# Side-chain swaps in an antibody Fv against a SPOR domain-containing protein

The surface this Fv covers, on a SPOR domain-containing protein from Leptolyngbyaceae, combines a loop carrying both acidic and basic side chains, several strands, and one face of a helix. All the structures and binding effects described here come from computational prediction, and none has been measured at the bench.

Target sequence: MVSQASTMSQPDSPSVPFPVLNGKSVKNCHIILPNDPKPTSAVWYGNRFYGFVRAYADLGAAHRAAERLMARGNAVILTQVRRGLVLWVFEPDAQLARTSRR

Starting Fv: VH: EVQLVQSGAEVKKPGESLRISCKGSGYSFTSYWISWVRQMPGKGLEWMGRIYPDDSTTNYSPSFQGHVTLSADKSISTAYLQWSSLKASDTAIYYCARELGDPRYVLDSWGQGTLVTVSS VL: DIQMTQSPSSLSASVGDRVTITCRASQSILLFLNWYQQKPGKAPKLLIYAEDDLHSGVPSRFSGRLSGTDFTLTISSLQPEDFATYYCQQSRKSPVTFGQGTKVEIK

Predicted starting complex, target first:
């Protein structure tokens, strides 16, 4: 729906700014992480699984958290929801959970 | 109101078996993980493992794998921590705690603790 | 396993003081850091989860933050009921692990 250009901010990001996406730009899914037998919430975007970190009502707080994680070498995305933003982090060791049920 | 009520204090000898309980109320018992946490006398907190009561899926800390068994009886909203053969080093307070759910492993409601004393 | 190191191990402070407790993980835990309060003879109580999210019913004088590599718990104005031991806990990877605790004594 609406994409924000928040990645045009003054501080230079490392190699890639984190995107702020609407829900239609990602595919909701579930993943299995190492040492955890139950699926967890994730999104598929850009050929990567991003695992849920948390939701933020305060948009500034979400951006600052994403910047802190990115400064430490993580790949992150933000997705728009009705009451704010959700922060997701790239999970390189994730496996897709089987979601064949409708 | 979410409540976790644990069984009473136990005094046991090495080699004896023991099962302690944790009864949940005020929420959908089968929809939340229950973690168990050990606190040895004068020491900090140690996560032992967790169980998902709906299907009894478990997730143990390697330090406790094979030494304790977690189980649940969802018909009476109760989780259990069990030893087949207690050791003196099992003397501690044992807490059950409910997970918030998302994020995972966040322990938002705790039982009052069960003191287990194991001595010759 | 991820080791959690708290500092200091203990401290004494007066009512009204600003108190800061620091927690560091041996490897990245993202924002998956939680804080618990335990009073003598009682179960732990969740204060803050996911770095800075205040649990329901917890007074606003408690706050958490990641700064650099350190997670901090701050009590902005220490109250008599705040004497307790405080534990950080990482919830990033199983087995989840706690810091060794920080005992706060009020003078």
């Amino acid at each position: 729906m609406v994409s924000q250009a928040s990645t045009m901010s003054q501080p230079d990001s490392p190699s890639v700014p984190f995107p702020v996406l609407n829900g239609k730009s990602v595919k909701n899914c579930h993943i299995i992480l190492p040492n955890d037998p139950k699926p967890t919430s994730a999104v598929w975007y850009g050929n990567r699984f991003y695992g849920f970190v948390r939701a933020y009502a305060d948009l500034g707080a979400a951006h600052r958290a994403a910047e802190r994680l990115m400064a430490r070498g993580n790949a992150v995305i933000l997705t728009q929801v009705r009451r704010g933003l959700v922060l997701w982090v790239f999970e390189p060791d994730a496996q897709l959970a089987r979601t064949s049920r409708r | 109101e979410v409540q976790l009520v644990q069984s009473g204090a136990e005094v046991k000898k090495p080699g004896e078996s023991l099962r302690i309980s944790c009864k949940g109320s005020g929420y959908s018992f089968t929809s939340y993980w229950i973690s168990w946490v050990r606190q040895m006398p004068g020491k900090g907190l140690e996560w032992m493992g967790r169980i998902y009561p709906d299907d009894s899926t478990t997730n143990y800390s390697p330090s406790f794998q094979g030494h304790v068994t977690l189980s649940a009886d969802k018909s009476i909203s109760t989780a259990y921590l069990q030893w087949s053969s207690l050791k003196a080093s099992d003397t501690a307070i044992y807490y059950c705690a409910r997970e918030l759910g998302d994020p995972r492993y966040v322990l938002d409601s705790w039982g009052q603790g069960t003191l287990v004393t194991v001595s010759s | 396993d991820i080791q959690m190191t708290q500092s200091p191990s203990s401290l004494s402070a007066s009512v009204g003081d600003r108190v800061t407790i620091t927690c560091r993980a041996s490897q990245s835990i993202l924002l998956f850091l939680n804080w618990y309060q335990q009073k003598p003879g009682k179960a732990p109580k969740l204060l803050i989860y996911a770095e800075d999210d205040l649990h329901s019913g917890v007074p606003s004088r408690f706050s958490g933050r990641l700064s650099g590599t350190d997670f901090t718990l701050t009590i902005s104005s220490l109250q008599p009921e705040d004497f307790a031991t405080y534990y950080c806990q990482q919830s990033r990877k199983s087995p989840v692990t706690f810091g060794q605790g920080t005992k706060v004594e009020i003078k």

The prefixes H: and L: mark the binder's heavy and light chains, and residues without a prefix belong to the target. Numbering is sequential along each chain rather than following an antibody scheme. Each mutant is built on and compared with the current lead, initially the starting Fv.

1. H:Y52F with L:S94R is predicted to be severely damaging. H:Tyr52 in CDR-H2 only grazes Lys38, as L:Ser94 in CDR-L3 does Asn35, yet the mutant cannot be placed reliably on the target. Such faint contacts do not tell us whether the lost hydroxyl or the added bulk and charge is responsible.

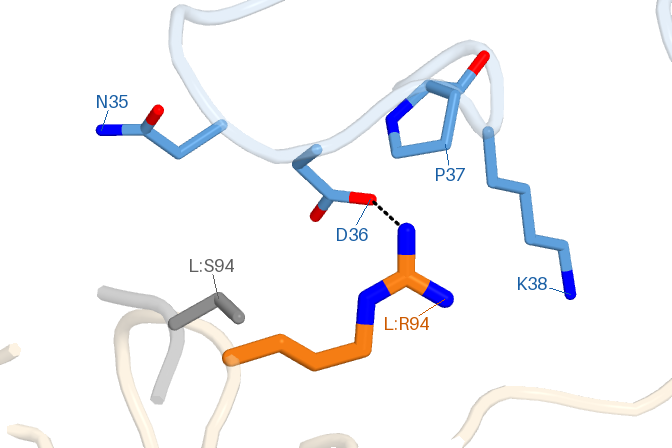
L:S94R beside Asn35, Asp36, Pro37 and Lys38, with the old side chain gray, the new one orange and target residues blue. Each close-up shows one of several predicted models, with close polar atoms joined by dashes; the description keeps to bonds found in a majority of the models.

2. With L:F32V alone, the Fv is predicted to bind much more weakly. The CDR-L1 phenylalanine rests against Val53 on a target strand, and without it no convincing complex emerges. Valine is also hydrophobic, but probably too short to fill the ring's space.

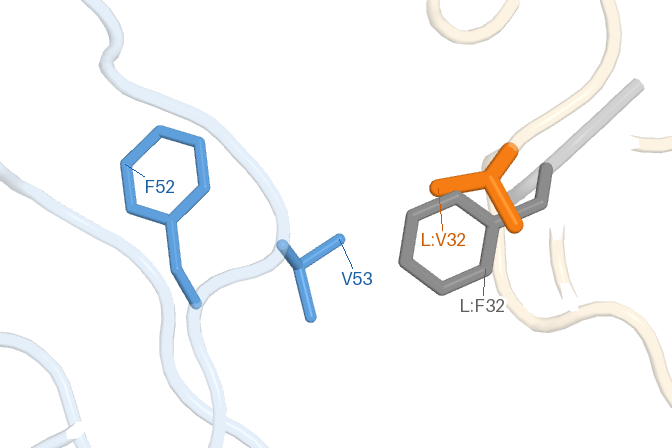
L:F32V with Phe52 and Val53.

3. The combination of H:D102E, H:Y105H and L:L30M is predicted to be advantageous and becomes the current lead. In CDR-H3, H:Glu102 keeps the contact with Phe52 and adds a hydrogen bond to Ser41, plausibly through its longer reach, while H:His105, like the tyrosine, only brushes Asp36. L:Met30 retains Leu69 and Val89 and also reaches Asn74. Elsewhere, H:Arg104 switches its salt bridge from Asp36 to Glu91, and L:Leu31 leaves Val53. No single swap can take the credit.

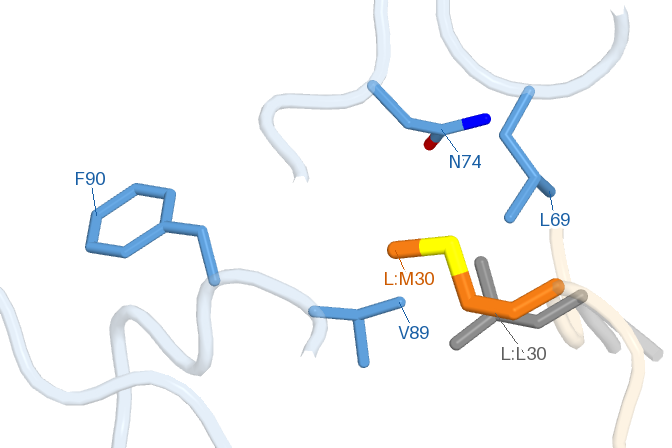
L:L30M among Leu69, Asn74, Val89 and Phe90.

4. Together, H:E102P, L:R92F and L:K93Y are predicted to be highly damaging. Proline cannot make the glutamate's hydrogen bond to Ser41, and phenylalanine cannot replace the salt bridge from L:Arg92 to Glu91; L:Lys93 has only a marginal contact with Asp93 to lose. Either polar loss could explain why the mutant finds no dependable binding mode.

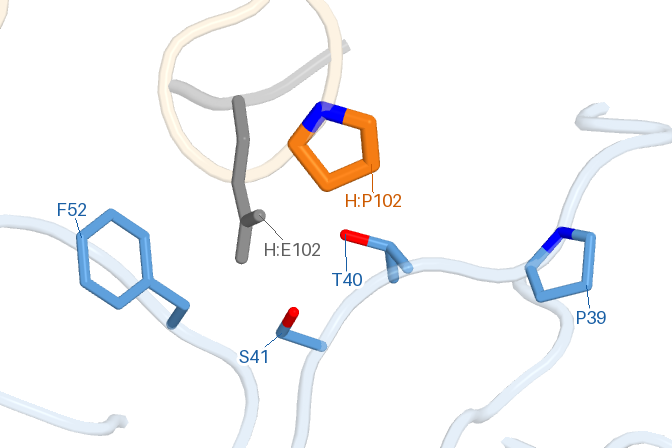
H:E102P overlaid on the earlier design's pose, near Pro39, Thr40, Ser41 and Phe52.

5. The mutant carrying H:R104N and L:M30L is predicted to bind far more weakly, and its position on the target is uncertain. In the current lead, H:Arg104 lies against Leu33 and pairs with Glu91, while L:Met30 touches Leu69, Asn74 and Val89. Since the starting Fv accommodates L:Leu30, the short, neutral asparagine is the likelier culprit.

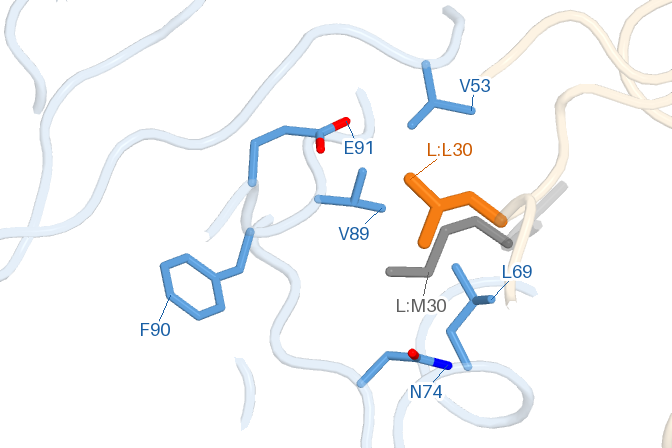
L:M30L overlaid on the earlier design's pose, near Val53, Leu69, Asn74 and Val89.

6. Pairing H:D55Y with L:L31V is predicted to be very damaging. The first swap removes the CDR-H2 charge that pairs with Lys38, and the second shortens a side chain leaning on Leu69 in the helix. Both could matter, and there is no trustworthy model of the complex to separate them.

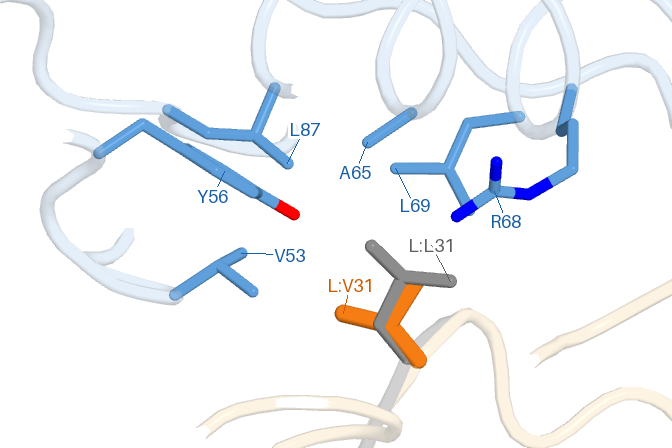
L:L31V with Val53, Tyr56, Ala65, Arg68, Leu69 and Leu87.

7. The single swap H:R104K is predicted to weaken binding sharply. Lysine keeps the charge of the arginine that meets Leu33 and Glu91, but the Fv no longer docks convincingly. This suggests that the site needs the flat guanidinium group, with its reach and multiple hydrogen-bond donors.

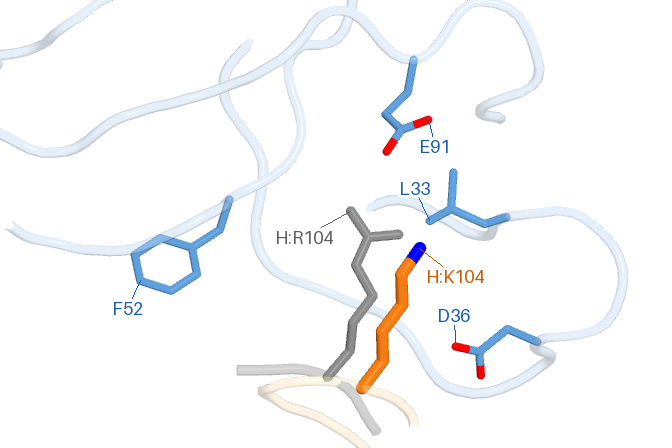
H:R104K among Leu33, Asp36, Phe52 and Glu91.

8. With H:T57V and L:K93R, the Fv is predicted to bind more tightly, and both swaps carry forward. Valine, nearly the same shape as threonine, preserves the contacts with Pro37 and Lys38. L:Arg93 goes well beyond the lysine's glancing contact, lying against Pro34 and forming salt bridges to Glu91 and Asp93, while the backbone of L:Ser94 gains a hydrogen bond to Asn35. The new contacts cluster in CDR-L3, though the valine may contribute too.

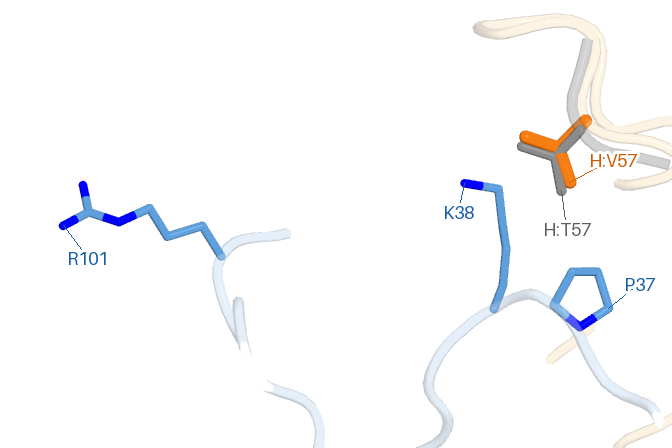
H:T57V beside Pro37, Lys38 and Arg101.

9. L:D53Y plus L:S94K is predicted to be strongly damaging, leaving no well-defined complex. Tyrosine gives up the salt bridge from L:Asp53 in CDR-L2 to Arg54. Lysine puts a long, charged chain where serine sits close against Asn35, and may crowd that loop.

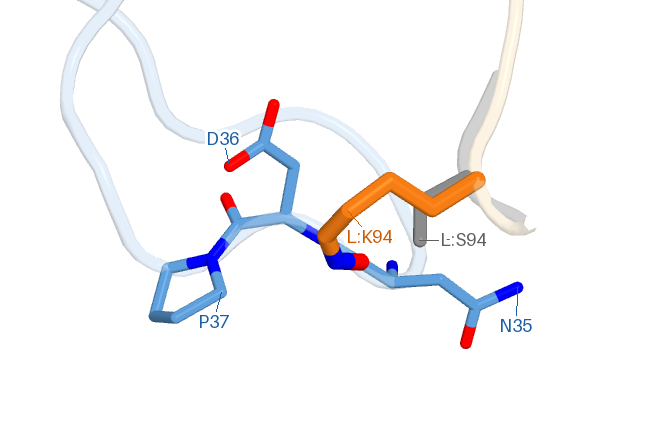
L:S94K beside Asn35, Asp36 and Pro37.

10. For H:E102G with L:M30L, the prediction is much weaker binding, without a reliable placement. Glycine has no side chain to offer Ser41 or Phe52 and may loosen CDR-H3. Leucine would probably forfeit the methionine's contact with Asn74, but the two effects are not separated.

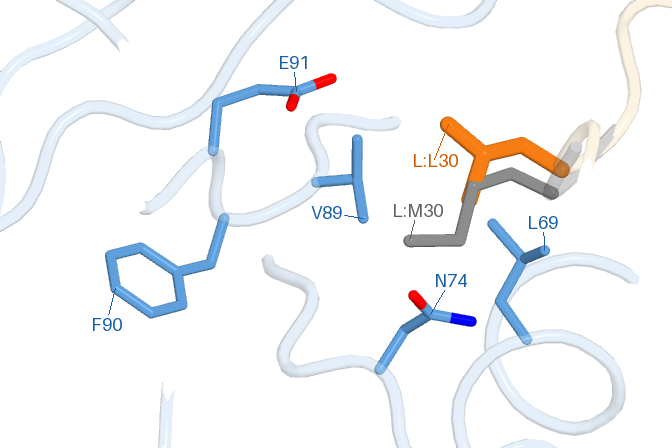
L:M30L with Leu69, Asn74, Val89, Phe90 and Glu91.

11. The triple mutant H:Y52F, H:R104Y and L:D52W is predicted to bind far more weakly. It alters a ring touching Lys38 and removes two salt bridges, H:Arg104 to Glu91 and L:Asp52 to Arg54. No credible complex remains to inspect, although mutant 7 suggests that losing the arginine could suffice.

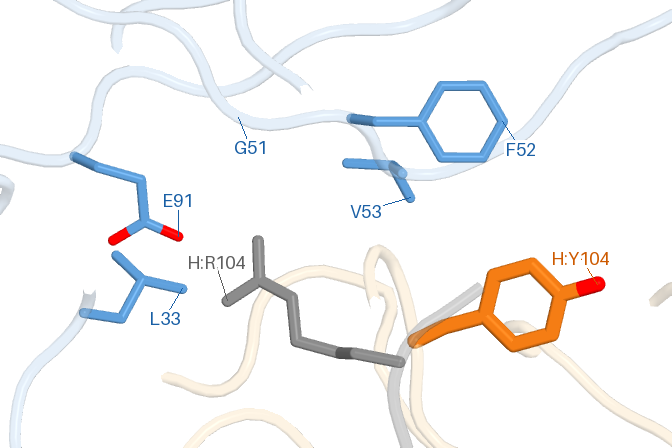
H:R104Y overlaid on the earlier design's pose, near Leu33, Phe52, Val53 and Glu91.

12. Combining H:R104H with L:D53Y is predicted to be severely damaging, and the binding geometry is unresolved. Histidine, shorter and mostly neutral, seems a poor substitute for arginine beside Leu33 and Glu91. The tyrosine also removes a charge facing Arg54, at a cost that cannot be judged separately.

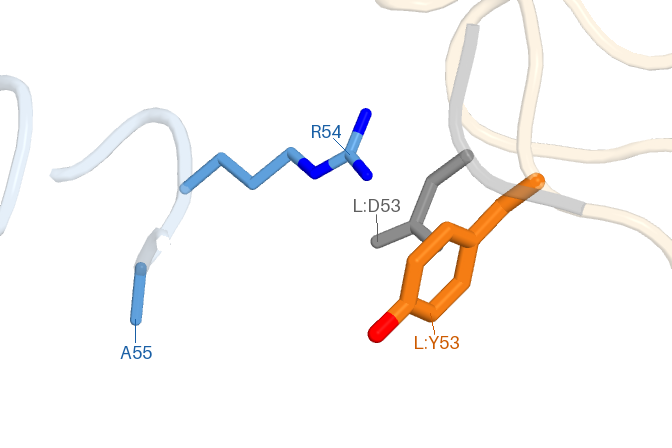
L:D53Y next to Arg54 and Ala55.

13. L:M30L with L:D53I is predicted to be advantageous, and this mutant takes over as the current lead. Locally, contacts are only lost: L:Leu30 keeps Leu69 and Val89 but not Asn74, and L:Ile53 lies against Arg54 without the salt bridge. The gains appear in the heavy chain. Lys38 leaves H:Tyr52, H:Asp55 and H:Val57 for a salt bridge with H:Glu99 and a hydrogen bond to the backbone of H:Leu100, while H:Trp33 picks up Pro37. This rearrangement may underlie the benefit, though how the swaps produce it is unclear.

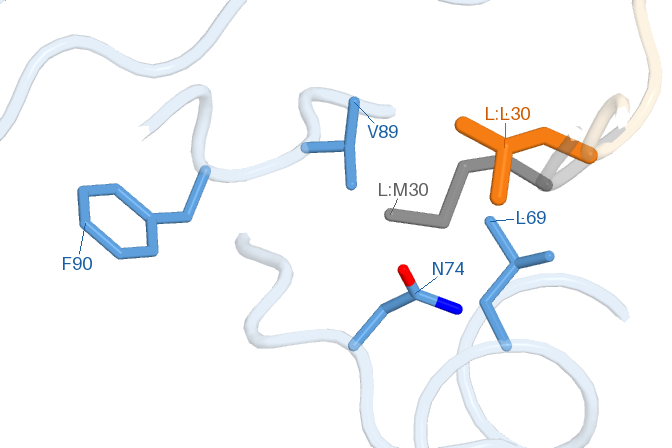
L:M30L among Leu69, Asn74, Val89 and Phe90.

14. With H:V57F and H:G101L, the Fv is predicted to bind much more weakly. H:Phe57 touches Pro37 and Lys38 where valine touches Pro37 and Arg102, and H:Leu101 finds no stable partner where glycine skims Lys38. Lys38 returns to H:Tyr52 and H:Asp55, abandoning H:Glu99 and H:Leu100, and the Asn35 backbone trades a hydrogen bond from H:Asn59 for one from L:Ser94. Added bulk at either site may displace this target loop.

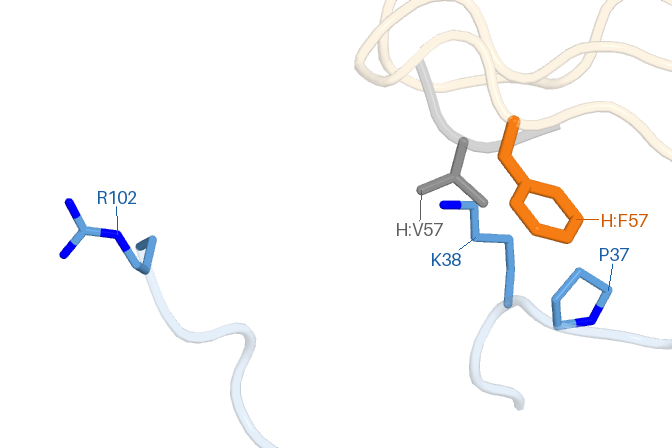
H:V57F beside Pro37, Lys38 and Arg102.

15. H:Y52F together with H:V57W is predicted to be highly damaging. H:Phe52 keeps Arg101, and H:Trp57 keeps Pro37 while adding Arg101, but both positions lose Arg102. These modest changes only partly explain so large an effect; the indole may be too big, or the hydroxyl may matter.

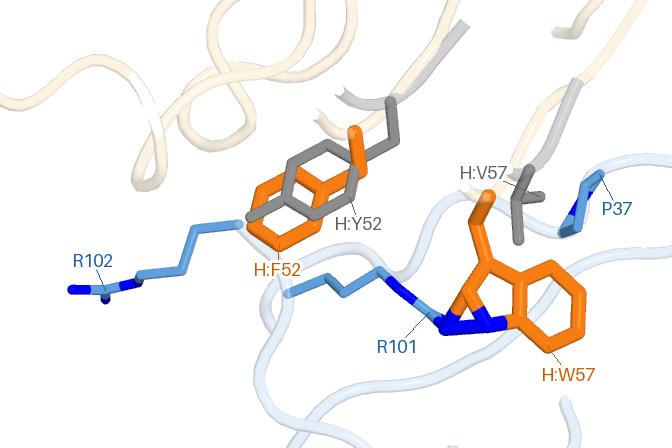
H:V57W and H:Y52F with Pro37, Arg101 and Arg102.

16. On its own, H:N59I is predicted to weaken binding greatly. Isoleucine still touches Pro37 but cannot make the asparagine's hydrogen bond to the Asn35 backbone. H:Trp33 loses Pro37, and Lys38 again moves from H:Glu99 and H:Leu100 to H:Tyr52 and H:Asp55. The amide probably helps hold the target loop in register.

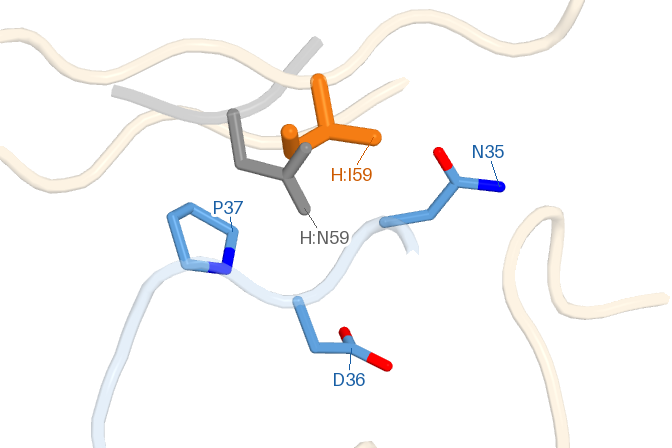
H:N59I beside Asn35, Asp36 and Pro37.

17. The H:D54V mutant is predicted to bind more tightly, and the swap is kept. Neither side chain makes a lasting target contact, and H:Arg104 loses its salt bridge to Glu91, so the contacts do not explain the gain. An indirect effect on the shape of CDR-H2 is one possibility.

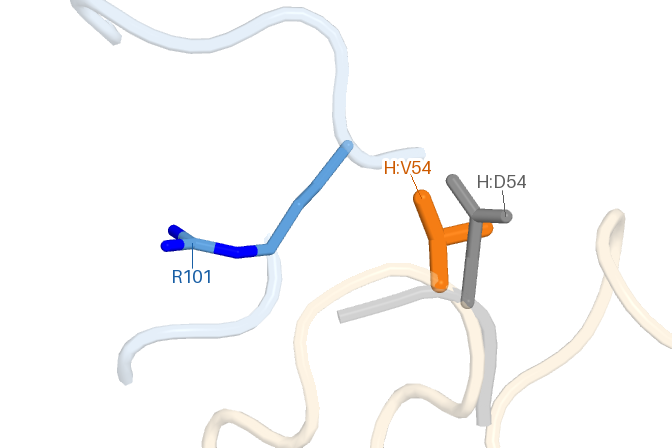
H:D54V shown with Arg101.

Mutant 17 is the best design overall, with a confidently modelled interface and much tighter predicted binding than the starting Fv. It carries H:D54V, H:T57V, H:D102E, H:Y105H, L:D53I and L:K93R, with L:Leu30 restored.

Final Fv: VH: EVQLVQSGAEVKKPGESLRISCKGSGYSFTSYWISWVRQMPGKGLEWMGRIYPVDSVTNYSPSFQGHVTLSADKSISTAYLQWSSLKASDTAIYYCARELGEPRHVLDSWGQGTLVTVSS VL: DIQMTQSPSSLSASVGDRVTITCRASQSILLFLNWYQQKPGKAPKLLIYAEDILHSGVPSRFSGRLSGTDFTLTISSLQPEDFATYYCQQSRRSPVTFGQGTKVEIK

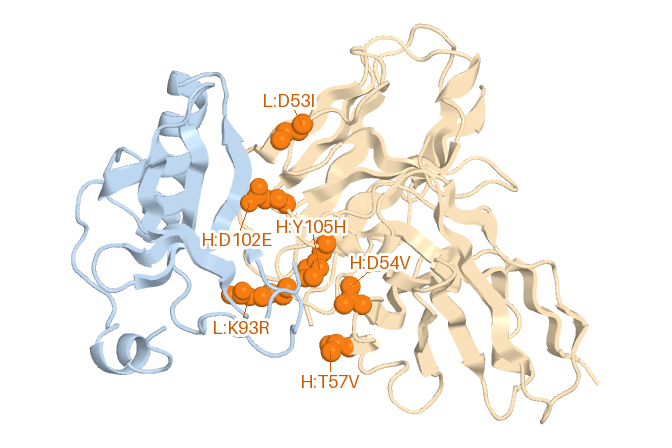
The whole final complex, with the target pale blue, the binder pale orange and side chains that differ from the start as orange spheres.

Along the target stretch from Asn35 to Ser41, the predictions favor well-placed polar partners: H:Asn59 for the Asn35 backbone, H:Arg50 and H:His105 for Asp36, H:Glu99 and the H:Leu100 backbone for Lys38, and H:Glu102 for Ser41. H:Arg104 ends up hydrogen-bonded to Thr40, so its value seems to extend beyond any one salt bridge. H:Trp33 and the compact H:Val57 cover Pro37, while H:Tyr52 and H:Asp55 meet Arg101.

In the light chain, they favor hydrophobic side chains with enough reach, L:Leu30 against Leu69 and Val89, and L:Leu31 and L:Phe32 against Val53. Complementary charges flank this patch, with L:Asp52 facing Arg54 and both L:Arg92 and L:Arg93 facing Glu91. L:Ile53 suggests that Arg54 does not need a second acid.

The predictions argue most clearly against shrinking L:Phe32, making H:Asn59 nonpolar, or replacing H:Arg104, even with lysine. With less certainty, because these swaps appear only in combinations, they also disfavor aromatic rings in place of H:Val57 or L:Ile53, long basic side chains in place of L:Ser94, and removing the hydroxyl of H:Tyr52.